# Designing an antibody Fv against a YdhG-like domain

The target is a YdhG-like domain-containing protein, possibly represented here by a single domain. Its binding site is mostly helical, with a short stretch of strand and a loop at the margins.

Target sequence: MGKSVHDLLYDIRQLGEMQFRIIEAVRAVTMETIAPLEEEVKYGGILFTSGVQFGGVFAYKEHVSVEFSQGAKLDDRYGLLEGTGKGRRHLKLRSLSDISAKKLAFYLPLALQAARNCA

Starting Fv: VH: QVQLVQSGGGVVQPGRSLKLSCLASGYDIDVFSTNWVKQRPGRGLEWIGRITGELDRAHYNQDFKDRFTISRDKSKNTLYLQMNSLRPEDTAVYYCARTFTSSGLDWGQGTLVTVSS VL: DIQMTQSPSTLSASVGDRVTITCKASENINDYLSWYQQKPGKAPKLLIYGIKLLETGVPSRFSGSGSGTDFTLTISSLQPDDFATYYCGQNKGRLVTFGQGTKVEVK

Predicted starting complex, target first:
């Protein structure tokens, strides 16, 4: 029996109000940018799928991480993606303003396209 | 504190145009989308459309997309609803509302538009 | 487009009554469901988002339940301030739609 998104959000809010607000904003931006969107609670975060799993969002003590499964393969023209290795990259968000400053809405469709190309 | 202060309403003749304004404060309009909603007297809520943050992309209810345009001026933190070819059935209160959570909206005070000859 | 159907259209109740309003979506909307209260001459006010999460400052007598396509707003003990019109709204994807509203009026 998996945890619902509601139950996860309750837990995240206990971790920190800012993490809760950032995750909710990431969900809103992702839903408005990617259609269709499916969400699944896994690994203590929310995984994003649109025909293929392409990323997720995870709350930590000091930040929220948006992960892109095939981020190494997308056009990172702003140089804002972090991480090493063959595929996964991420954005670290420490405030609501980081969502726009780190170009989340720009990266989301590219992350989906990259994941589709590798499927 | 989030505030959406609306202006630009009034009485106009059929066939004319009107541009409504919504001054936003207390949130980042590059992050949170802003919606426009119509409510005719004694009627329910009808979504017109929204403009998304960073990408500056608008999405519309099909019923409005031919006459209404949503835009913004980031330097003024202001959202706009341009209404063209107005008809008597466009008489309504118009709200701007920001997407606050994954499912919830925060609303401005509304602006009355009356289309009458 | 996703259609939202509320029932009843009008509900007469007395202070202290338990009030239940239902909202049905034409397709699965996951948890992208909110409830609004509107009083005459005022903008709608967000009560509940994500099916059951109360907005700050909303009294605990308000609760939400449901899943998928069938959703319920409950007022456990109606107060004088609760006579108003209530709307559900869905925000799945790029389109927003609202129920037609439920007016809760004094019996």

The prefixes H: and L: mark the antibody's heavy and light chains, and unprefixed residues belong to the target. Numbering is sequential along each chain. Every structure and outcome here is a model's prediction, untested by experiment.

Initially, CDR-H1 and CDR-H2 meet Ala25, Glu32 and residues from Leu96 to Ala105, CDR-H3 faces Glu24 and Arg27, and the light chain reaches from His6 to Glu39. Each round mutates the parent sequence, the best design so far.

## Round 1

Introducing H:L55M + H:S102R brings a steep decline in predicted binding. In the parent, H:Leu55 rests against Ala105, and H:Ser102 hydrogen-bonds to Glu24 and Arg27. The variant cannot be placed reliably, so its contacts are unknown. A long, positive side chain beside Arg27 is a plausible cause.

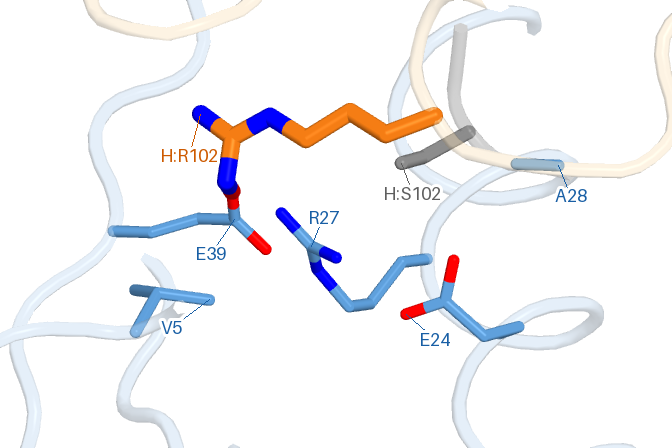
H:S102R near Glu24, Arg27 and Ala28, with the old side chain gray, the new one orange and target residues blue. Only one of the repeated predictions is pictured each time, with dashes for its possible hydrogen bonds; only those that persist from model to model count as bonds in the text.

## Round 2

Relative to the parent sequence, H:D28E + L:I51L leaves the modelled association essentially unaltered. H:Asp28 only grazes Ser97 and Ser100, while the longer glutamate settles against Ser97. L:Leu51 loses isoleucine's faint contact with His6. Both positions seem peripheral, and the parent stays.

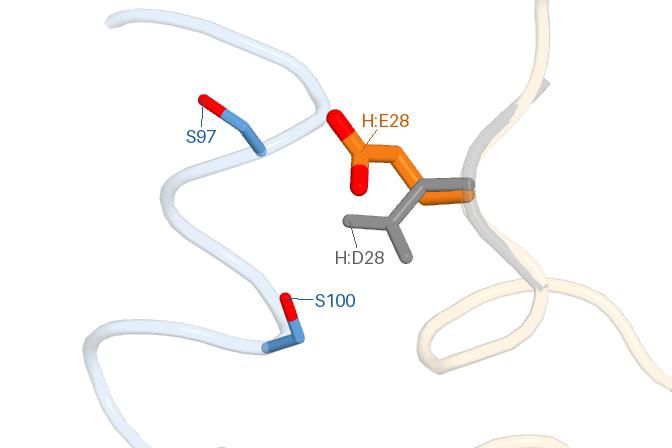
H:D28E beside Ser97 and Ser100.

## Round 3

The H:S102A + L:R94N variant, modelled with the target, is seemingly a stronger binder. H:Ala102 gives up serine's hydrogen bonds but still lies against Arg27. In CDR-L3, arginine bonded to the backbone of Glu32 and Thr33, and the shorter asparagine keeps the bond to Glu32. Compact side chains may fit these spots better, although neither mutation can be credited alone. Both are carried forward.

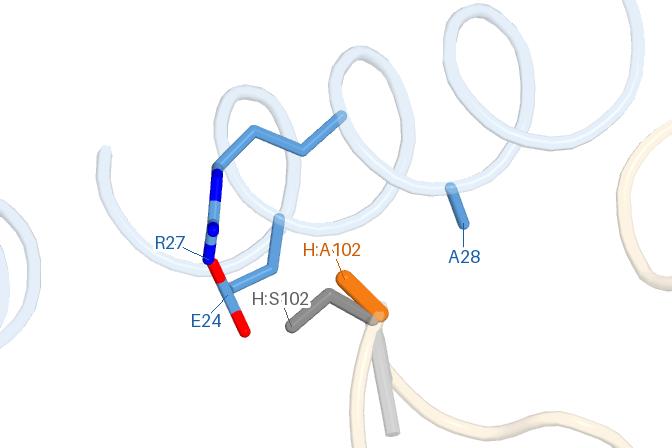
H:S102A facing Glu24, Arg27 and Ala28.

## Round 4

In this model, L:D31P + L:G93V appears to leave the binder much worse at binding. L:Asp31 touches Val5 and, despite the nearby negative Glu39, forms a salt bridge with Arg27, which proline merely brushes. L:Val93 loses glycine's marginal contact with Met31, and the heavy chain's salt bridge from H:Glu54 to Lys103 also goes. Lost charge pairing probably matters, and both substitutions may strain their loops.

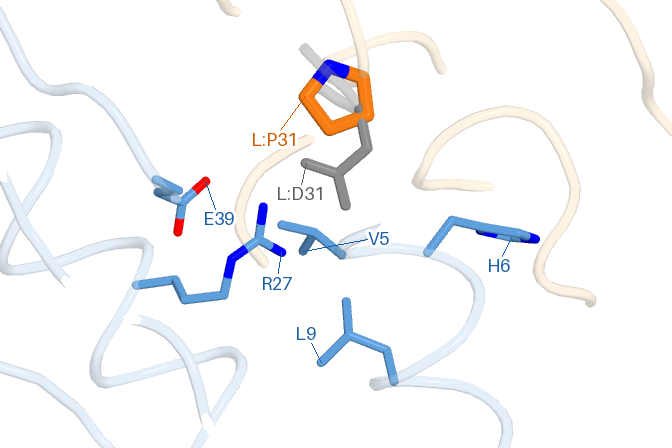
L:D31P with Val5, Arg27 and Glu39.

## Round 5

With H:T52G + L:N94Y, predicted binding declines. Glycine removes most of H:Thr52's contact with Glu32. L:Tyr94 leans on Glu32 and Ala35 but lacks asparagine's backbone hydrogen bond. Elsewhere, H:Val31 and H:Phe32 leave Ile99 and Leu96, and new contacts with Val29 and Arg21 apparently do not compensate.

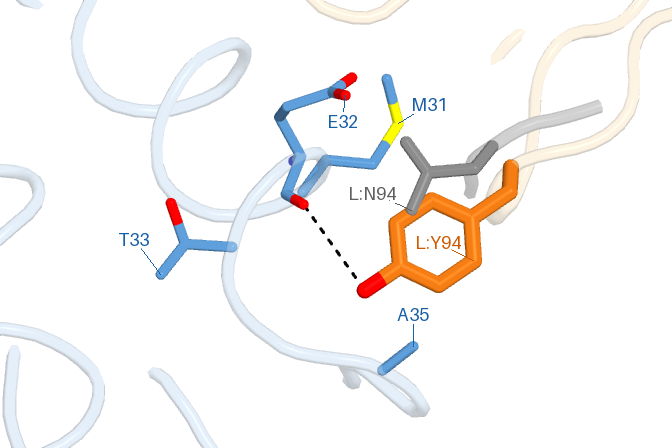
L:N94Y near Glu32 and Ala35.

## Round 6

Compared with the parent, L:G93I + L:N94R weakens the computed association. The restored arginine lies against Ala35 without bonding to the Glu32 backbone, and L:Ile93 makes no lasting target contact. H:Phe32 again leaves Leu96. Both branched replacements for L:Gly93 accompany losses, suggesting that this loop prefers glycine's flexibility.

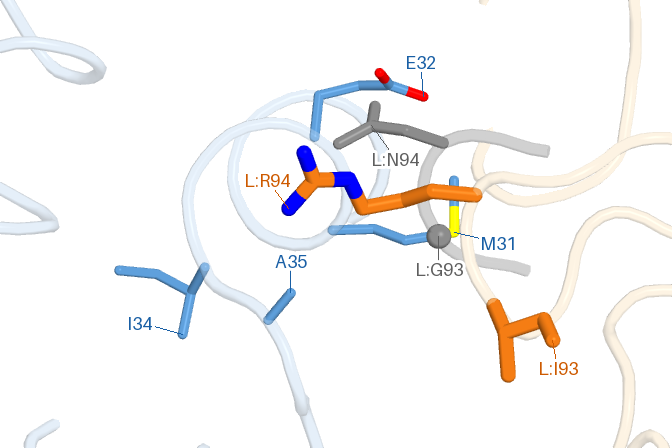
L:G93I + L:N94R near Met31, Glu32 and Ala35.

## Round 7

The modelled H:S33T + L:G50D variant is seemingly a far weaker binder. H:Thr33 preserves serine's hydrogen bond to Glu32, though H:Arg50 no longer lies closely against that residue. Where L:Gly50 skimmed His6, aspartate gains a salt bridge with Arg27 but approaches Glu24. Repulsion, or the cost of burying a charge, may outweigh the new pairing.

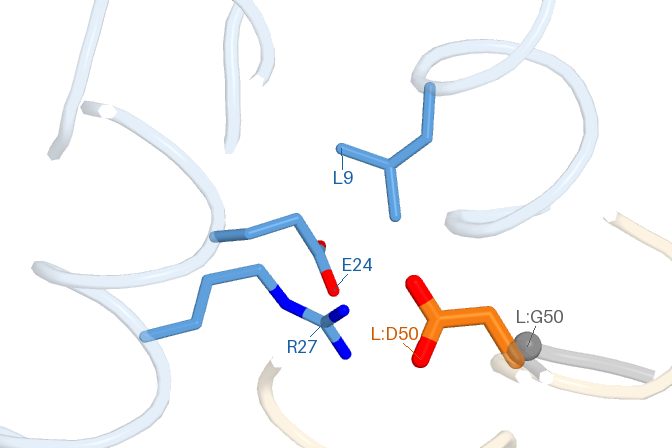
L:G50D with Leu9, Glu24 and Arg27.

## Round 8

In the model, L:Y49W + L:N91R leaves the Fv no better or worse at binding. At framework position L:49, tryptophan keeps tyrosine's contact with Phe20 and adds Glu24, but loses the hydrogen bond to Arg13. L:Asn91 only grazed Met31, whereas arginine rests on it and forms a salt bridge with Glu32. Meanwhile, L:Asn94 loses its backbone bond. Gains and losses may cancel, and the parent is retained.

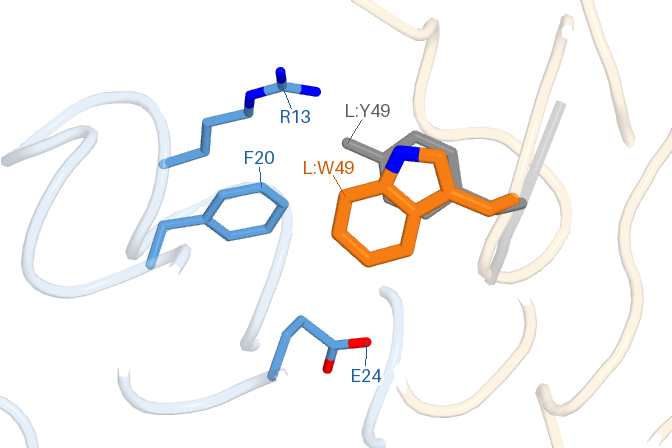
L:Y49W among Arg13, Phe20 and Glu24.

## Round 9

Introducing H:F32Y + L:K92H lowers predicted binding. H:Phe32 touches both Ala25 and Leu96, but tyrosine keeps only Ala25, perhaps because its hydroxyl suits this nonpolar patch poorly. Position L:92 trades a glancing contact with Met31 for one with Leu37, and L:Asn94 loses its hydrogen bond to Glu32.

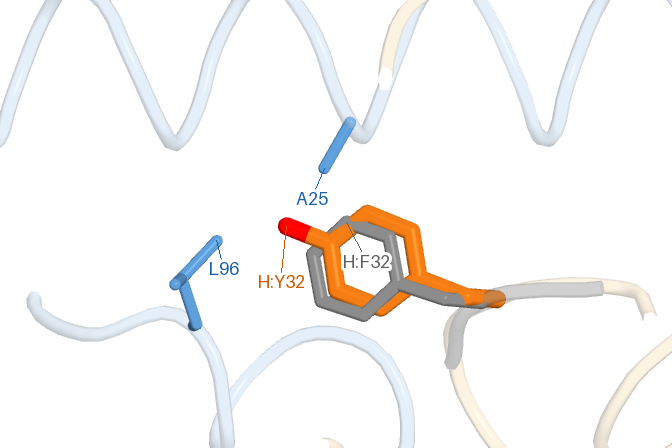
H:F32Y beside Ala25 and Leu96.

## Round 10

Against the parent sequence, L:N91D + L:K92I weakens the modelled association. Both positions skim Met31 before and after, so the contacts do not explain the result. One possibility is that a more negative CDR-L3 is unwelcome near Glu32.

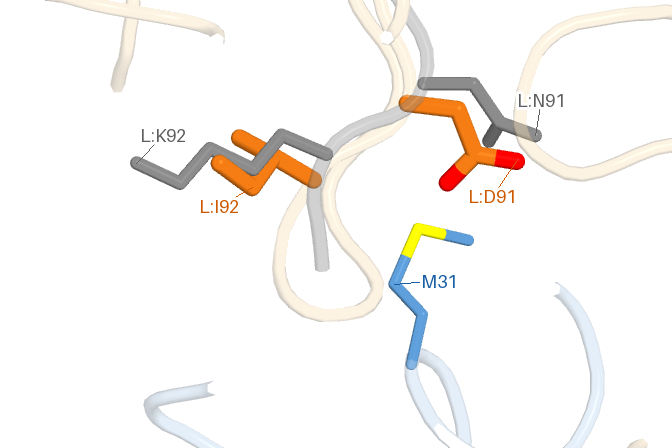
L:N91D + L:K92I next to Met31.

## Round 11

Modelled in the complex, the H:E54Q + H:T101P variant seems a stronger binder. Neutral H:Gln54 gives up the salt bridge with Lys103 but still touches that residue, and it hydrogen-bonds to the Ser100 backbone. H:Pro101 lies against Glu24, as threonine did. Around it, H:Phe100 gains contact with Arg21 and Glu24, and H:Ala102 gains a backbone hydrogen bond to Glu24. Proline may hold CDR-H3 in a favorable shape, though its contribution is not isolated. Both mutations join the parent sequence.

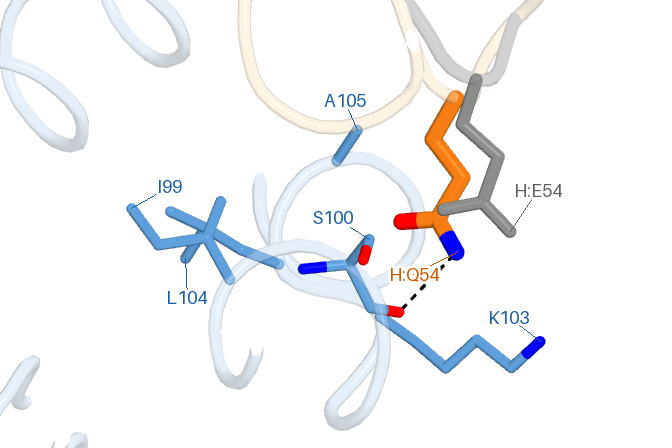
H:E54Q near Ser100, Lys103 and Ala105.

## Round 12

In this model, H:R98Y + H:A102M appears to leave the binder far worse at binding. Tyrosine removes H:Arg98's like-charge approach to Arg21 but finds no stable contact. H:Ala102 nestles against Glu24, Arg27 and Ala28, whereas methionine only brushes Glu24 and loses the backbone bond. The hydrogen bonds of H:Ser33 and H:Gln54 also vanish. Together with the arginine of round 1, this suggests that H:102 has little room.

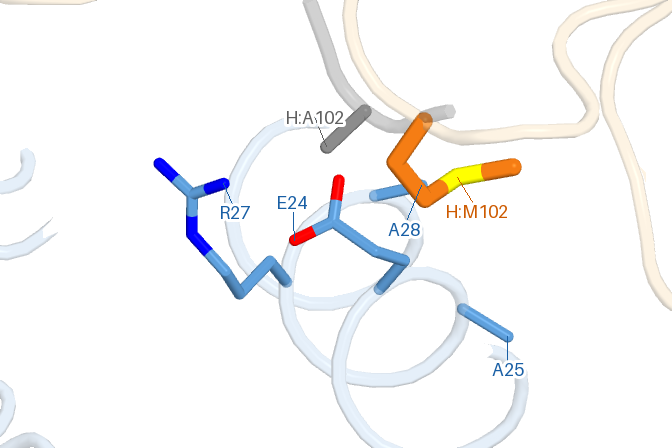
H:A102M facing Glu24, Arg27 and Ala28.

## Round 13

Introducing H:D56G + L:K52A improves predicted binding. Position H:56 makes no lasting target contact as either residue. L:Ala52 surrenders lysine's salt bridge with Asp7 and most of its contact with His6. However, H:Gln54 and H:Leu55 now reach Phe106, so glycine may let CDR-H2 settle closer, an indirect effect that this pair cannot establish. Both mutations are kept.

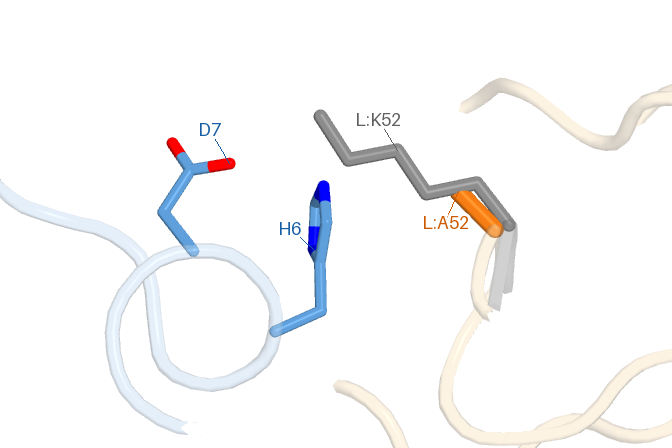
L:K52A beside His6 and Asp7.

## Round 14

Relative to the parent, H:F100K + L:L53S greatly weakens the computed association. H:Phe100 covers Arg21 and Glu24, while lysine scarcely reaches Ala28. L:Leu53 rests on His6 and Leu9, and serine holds neither. H:Gln54 also shifts from Ser100 and Phe106 to Ala105. Removing hydrophobic surface from both chains is the likely cost.

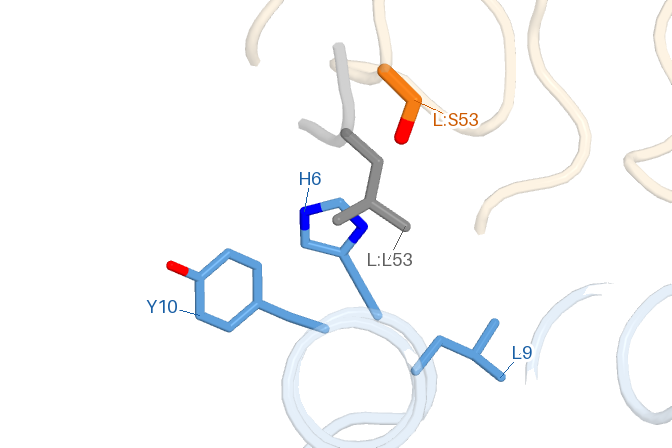
L:L53S near His6, Leu9 and Tyr10.

## Round 15

The H:T52K + L:A52I variant is, as modelled, seemingly a much weaker binder. Both residues gain contact: H:Lys52 bonds to the backbone of Glu32, which threonine now only grazes, and L:Ile52 presses against His6. Yet H:Val31 leaves Ile99, H:Phe32 leaves Leu96, and H:Gln54 loses its bond to Ser100. The added bulk may push the Fv out of position, and the parent stands.

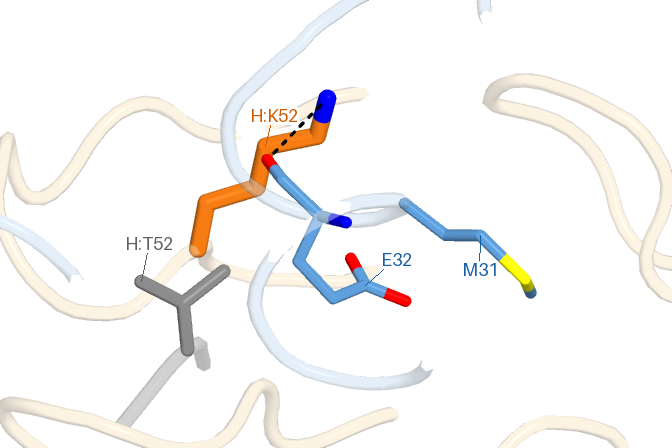
H:T52K beside Met31 and Glu32.

## The final design

The best design comes from round 13 and carries H:E54Q + H:D56G + H:T101P + H:S102A + L:K52A + L:R94N. It is predicted to bind far better than the starting Fv, with a confidently modelled interface.

Final Fv: VH: QVQLVQSGGGVVQPGRSLKLSCLASGYDIDVFSTNWVKQRPGRGLEWIGRITGQLGRAHYNQDFKDRFTISRDKSKNTLYLQMNSLRPEDTAVYYCARTFPASGLDWGQGTLVTVSS VL: DIQMTQSPSTLSASVGDRVTITCKASENINDYLSWYQQKPGKAPKLLIYGIALLETGVPSRFSGSGSGTDFTLTISSLQPDDFATYYCGQNKGNLVTFGQGTKVEVK

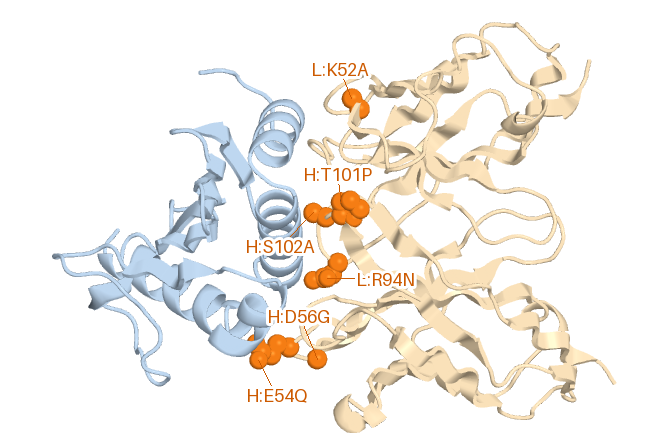
The final complex, with the target pale blue, the binder pale orange and side chains that differ from the start as orange spheres.

## What the target wants from a binder

Because mutations come in pairs, single-position preferences remain inferences. Along the central helix, the predictions favor an aromatic H:Phe100 over Arg21 and Glu24, followed by H:Pro101 and a small H:Ala102. Arg27 pairs with the acidic L:Asp31, while L:Tyr32 bonds to Arg27 and Glu39. Glu32 takes polar partners: the H:Ser33 hydroxyl, the positive H:Arg50 and, at its backbone, the L:Asn94 amide.

On the flanks, the predictions favor mostly hydrophobic contact. H:Val31 meets Ile99, H:Phe32 meets Ala25 and Leu96, and H:Leu55 meets Ala105 and Phe106, beside a neutral H:Gln54 bonded to Ser100. On the other side, L:Leu53 covers His6 and Leu9, and L:Tyr49 engages Arg13 and Phe20. Small residues at H:56 and L:52 accompany the best design.

The predictions disfavor long side chains at H:102, replacing H:Thr52 or L:Gly93 with the residues tried, acids at L:50 or L:91, and more polar substitutes for H:Phe32, H:Phe100 or L:Leu53. An added salt bridge or hydrogen bond is no guarantee of better predicted binding, especially when it disturbs the packing elsewhere.